Scientist: The target is a DUF4157 domain-containing protein from Microvirgula, possibly just one domain of it. The site is a largely hydrophobic surface of helices, strands and a loop, and the binder is an 82-residue minibinder.

Target sequence: MSRPIDCRIIENALLARLAARVLGGRAAAMVIGRRLLLWGVPAQAFLDDVRWRRHEACHVLQYHRYGLAGFLLRYAWQTLRHGYRHNALEVEARAASDQPGFDERVHFHP

Starting binder: SLDNLPPEEAKKVLLGALKAGLKIIKKQGPDAQNGALVFIRVAAGLEVIYGDKMTKEEKEEFEKLLKENEELIEKYEKEKKQ

Colleague: All the structures and binding effects we discuss are predicted, not measured.

Scientist: Binder G35, in helix 2, grazes target L80. How does G35A compare with the start?

Colleague: It probably outperforms it by a wide margin, and becomes the running best. Alanine still only grazes L80. Elsewhere, binder E70 and E74 gain salt bridges to target R17 and R21, while some N-terminal contacts disappear. Replacing flexible glycine may steady the helix.

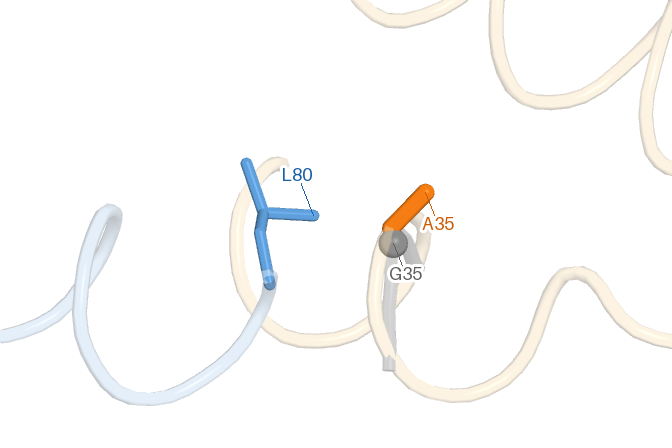
G35A beside target L80, with the old side chain gray, the new one orange and target residues blue. Only one of the repeated predictions is pictured each time, with dashes for its possible hydrogen bonds; the text counts only contacts that most of the models share.

Scientist: Binder G45, also in helix 2, brushes target I32. Does G45Y make the association less stable?

Colleague: No, the predicted association becomes more stable, and the change is kept. Tyrosine lies against target L68, A69 and L72, probably covering a hydrophobic patch that glycine cannot reach.

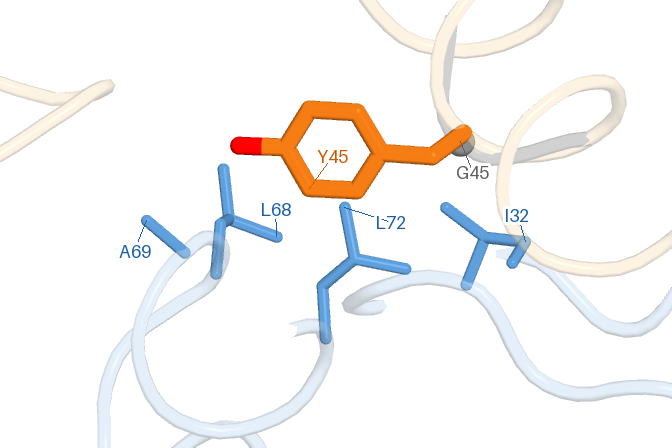
G45Y with target I32, L68, A69 and L72.

Scientist: Binder loop residue D3 now touches target A69 and hydrogen-bonds to its backbone. How does binding shift, if at all, with D3N?

Colleague: Predicted binding hardly shifts, so D3 stays. Asparagine only skims target A69 and G70, suggesting that the hydrogen bond adds little.

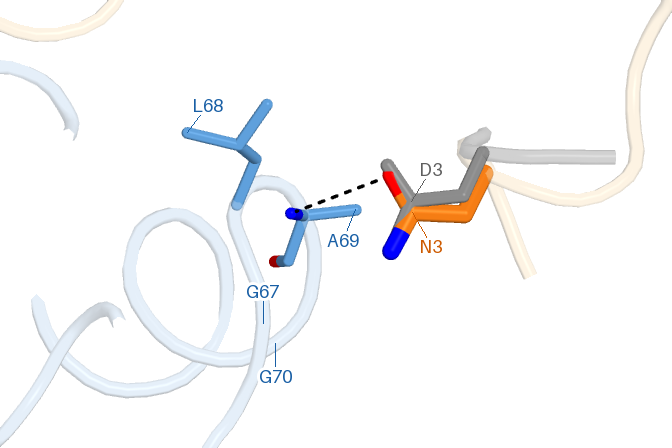
D3N near target A69 and G70.

Scientist: Binder I40, in helix 2, nestles among target L15, L18, A19 and M30. Does I40W reduce affinity?

Colleague: Yes, it reduces predicted affinity, so I40 stays. Tryptophan keeps the other partners but loses M30, and binder A43 and E74 stop packing against target L15 and R21. The large ring probably fits this hollow poorly.

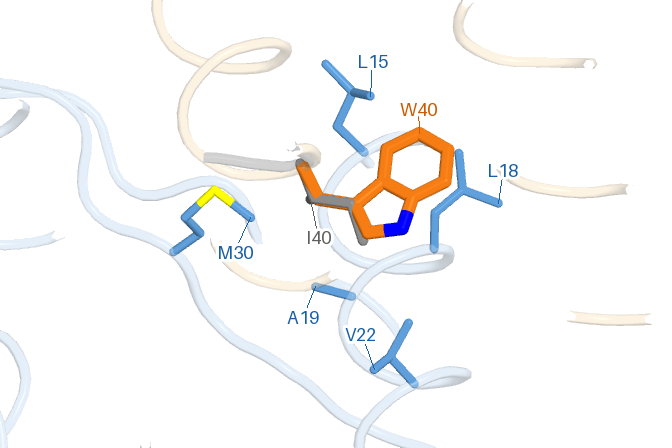
I40W among target L15, L18, A19 and M30.

Scientist: Binder E77, in helix 3, forms a salt bridge with target R21. How does E77Q affect the bound state?

Colleague: Its modelled stability is essentially unaltered, and E77 stays. Glutamine hydrogen-bonds to the backbone of target R21 and V22, which may offset the lost charge pair.

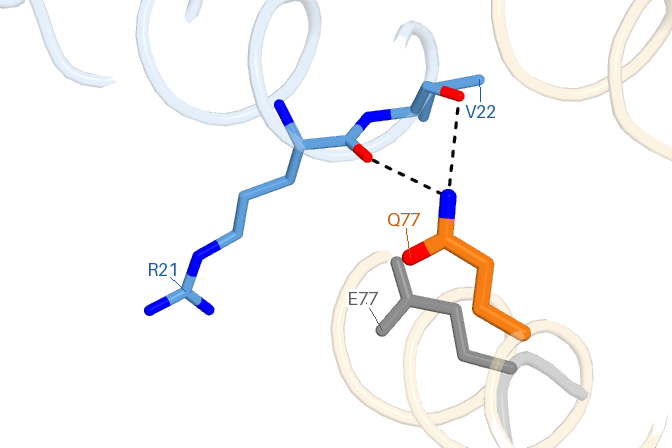
E77Q beside target R21 and V22.

Scientist: Binder Y45 rests on target L68, A69 and L72. Evaluate Y45F against the running best.

Colleague: It probably matches it, so tyrosine remains. Phenylalanine meets target I32, L68 and L72, suggesting that the ring matters more than the hydroxyl.

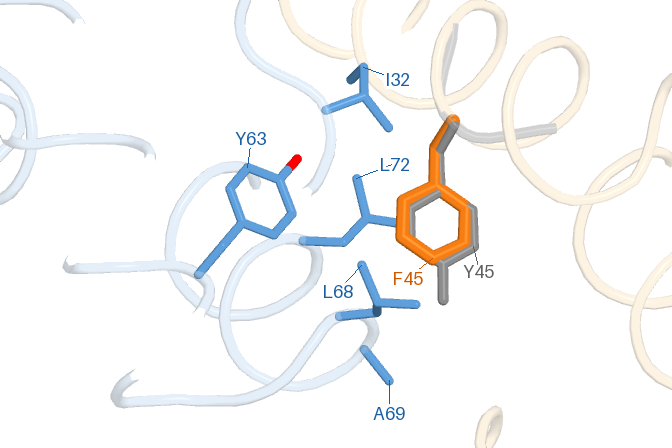
Y45F with target I32, L68, A69 and L72.

Scientist: In helix 2, binder Q33 touches target V22 and hydrogen-bonds to its backbone, while A44 sits against target L15, M30 and I32. Does Q33N+A44Y make the association less stable?

Colleague: Yes, it is predicted to be far less stable, and neither change is kept. Asparagine preserves the V22 contacts, while tyrosine trades target M30 for L37. Binder D3 lets go of target A69, and binder R41 loses a hydrogen bond to target Y75. Crowding at position 44 is plausible, though neither change is tested alone.

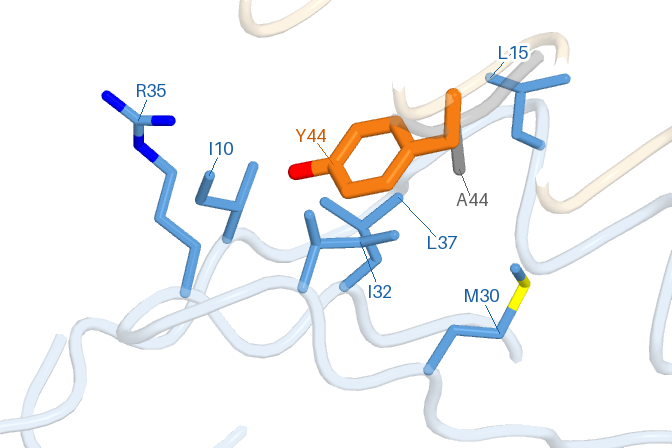
A44Y among target L15, M30, I32 and L37.

Scientist: Given those contacts between binder Q33 and target V22, how does binding shift with Q33K?

Colleague: It shows no real shift in the prediction, so Q33 stays. Lysine touches V22 without the hydrogen bond, and binder A36 loses its V22 contact. That bond seems dispensable.

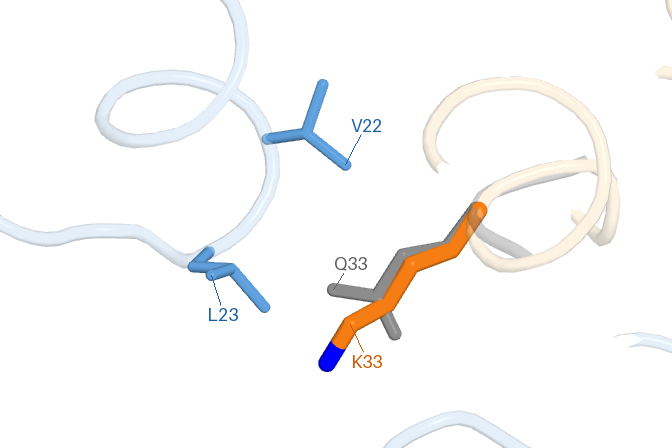
Q33K beside target V22 and L23.

Scientist: Back to binder D3, against target A69. Does D3F reduce affinity?

Colleague: No, expected affinity is about the same, and D3 remains. Phenylalanine reaches target L73 instead, perhaps exchanging one modest contact for another.

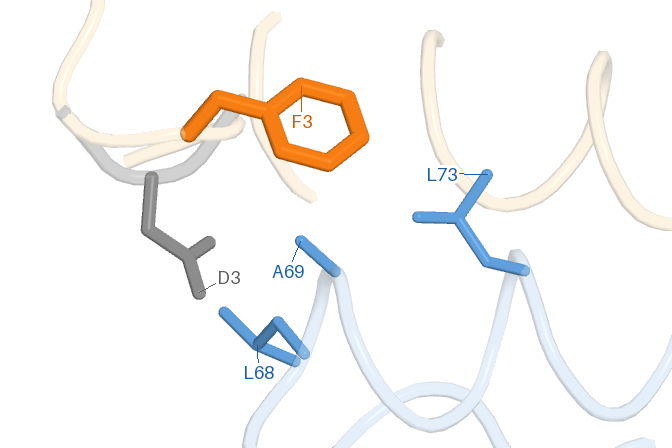
D3F near target L68, A69 and L73.

Scientist: Binder loop residue L2 touches target A69, and binder L37, in helix 2, meets target V22, L23 and Y84. What does L2F+L37Y do to the bound state?

Colleague: It is predicted to be about as stable, so both leucines stay. Phenylalanine adds target L73, while tyrosine contacts target A19, L23, Y75 and Y84. Losses may balance these gains: binder R41 no longer hydrogen-bonds to Y75, and binder A44 leaves target M30.

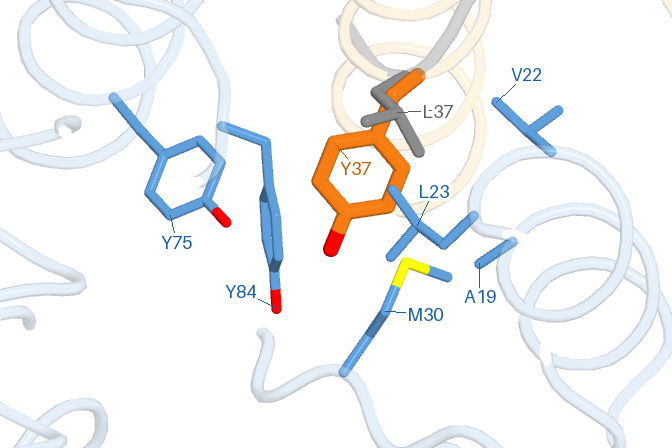
L37Y among target A19, L23, Y75 and Y84.

Scientist: Binder E74, in helix 3, leans on target R21, and binder D3 on target A69. How does D3H+E74Q compare with the running best?

Colleague: It probably performs alike, and is set aside. Histidine scarcely reaches A69, glutamine still meets R21, and binder Y45 gains a hydrogen bond to the A69 backbone. Neither negative charge appears essential.

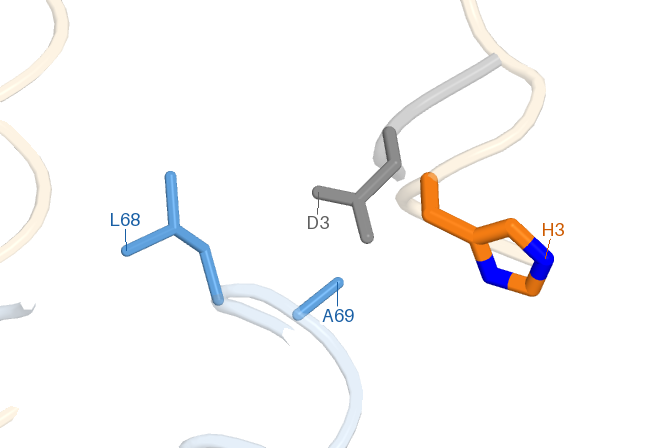
D3H near target L68 and A69.

Scientist: Binder V42, in helix 2, just brushes target L72, and binder E74 again starts against target R21. Does V42I+E74Q make the association less stable?

Colleague: No, computed stability is about the same, and the running best stands. Both contacts persist as before, so isoleucine's extra carbon apparently buries little more of the target.

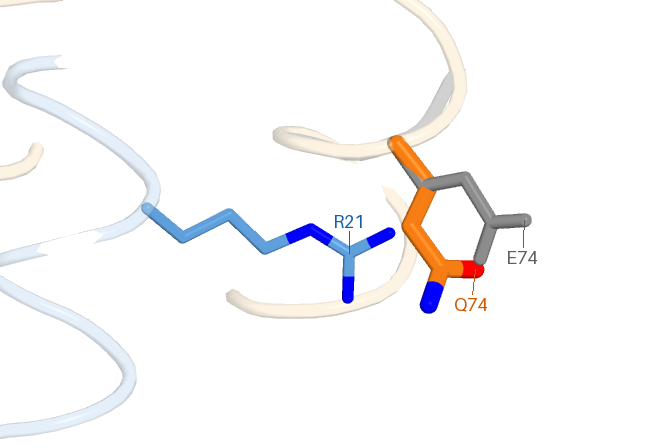
E74Q beside target R21.

Scientist: In helix 2, binder N34 contacts target T79 and G83 and hydrogen-bonds to the Y84 backbone, while binder A43 touches target L15. How does binding shift with N34S+A43G?

Colleague: Predicted binding holds level, and neither is adopted. Serine hydrogen-bonds to the T79 backbone and touches target T79 and L80, while glycine nearly loses L15. One backbone bond may substitute for another.

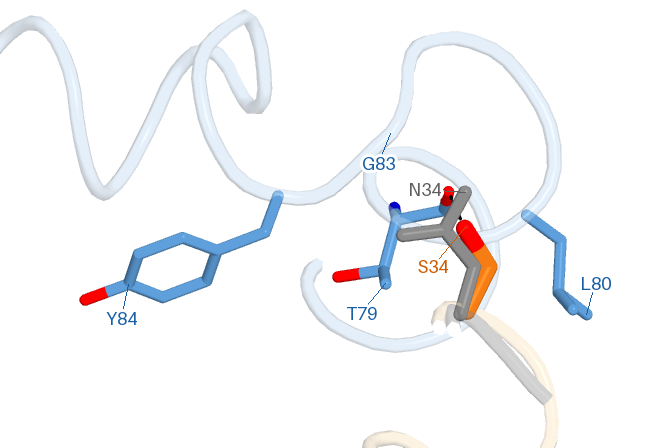
N34S with target T79, L80, G83 and Y84.

Scientist: Binder A36, in helix 2, touches target V22, and binder L66, in helix 3, touches target L15. Does A36E+L66V reduce affinity?

Colleague: No, it raises predicted affinity, and both changes join the running best. Each new residue keeps the same partner, and binder I73 gains contact with target L18. Helix 3 may settle more snugly, but the contacts explain little, and neither change can be credited alone.

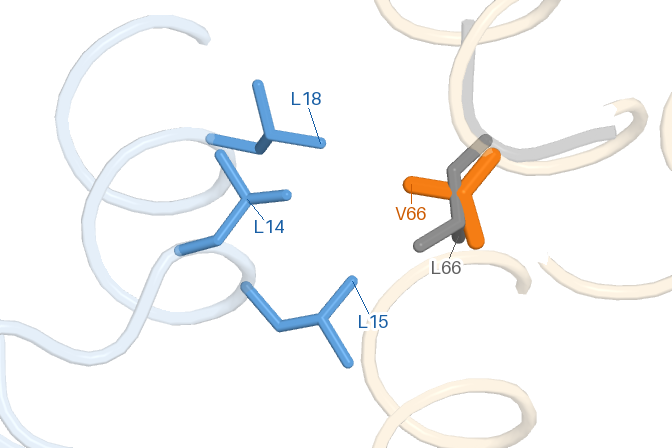
L66V near target L14, L15 and L18.

Scientist: Binder I49, in helix 2, lies against target I32 and L68. How would you characterise the impact of I49K?

Colleague: The modelled bound state is about equally stable, so I49 stays. Lysine only grazes L68, and binder R41, A44 and V48 also shed contacts. The contacts don't explain why this costs so little.

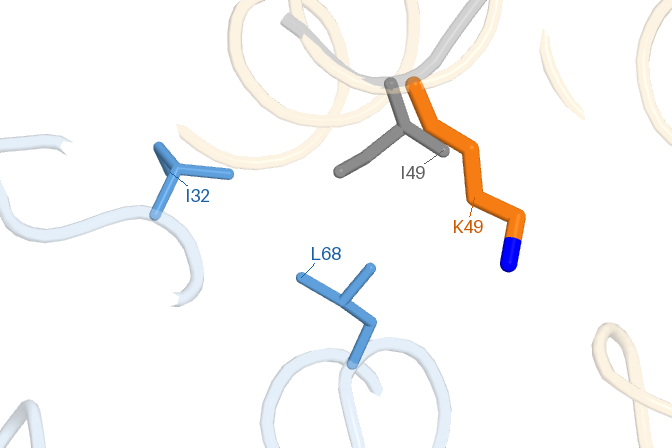
I49K beside target I32 and L68.

Scientist: Binder R41, in helix 2, lies against target M30 and Y75, hydrogen-bonding to Y75 and the V31 backbone. Binder E70, in helix 3, pairs with target R17 and touches L18. Evaluate R41I+E70Q against the running best.

Colleague: It probably matches it, and is not carried forward. The hydrogen bonds and salt bridge go, but isoleucine meets target M30, L72 and Y75, and glutamine keeps L18. Hydrophobic packing may compensate for the polar losses.

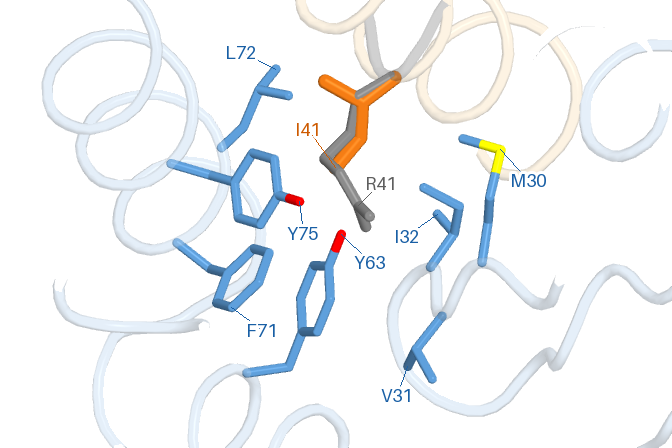
R41I among target M30, V31, L72 and Y75.

Scientist: Which design is best overall?

Colleague: The one carrying G35A+A36E+G45Y+L66V. It is predicted to bind far better than the start, with a confidently modelled interface.

Final binder: SLDNLPPEEAKKVLLGALKAGLKIIKKQGPDAQNAELVFIRVAAYLEVIYGDKMTKEEKEEFEKLVKENEELIEKYEKEKKQ

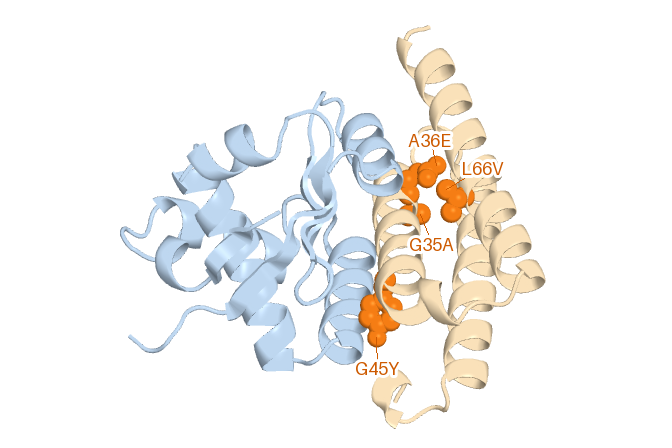
The final complex, with the target pale blue, the binder pale orange and side chains that differ from the start as orange spheres.

Scientist: So what does this target want from a binder?

Colleague: The predictions favor a largely hydrophobic face on helix 2, with binder L37, V38, I40, A44 and V48 covering the site and helix 3 lying along target L15, L18 and R21. On the binder, they prefer alanine to glycine at 35, an aromatic ring at 45, and glutamate at 36 together with valine at 66. Binder position 3 accepts varied side chains, 33 and 49 tolerate lysine, and the hydrogen bonds and helix 3 charges that were tested mostly seem replaceable. The predictions argue against tryptophan at 40, where isoleucine fits, and against Q33N+A44Y, which probably means keeping position 44 small.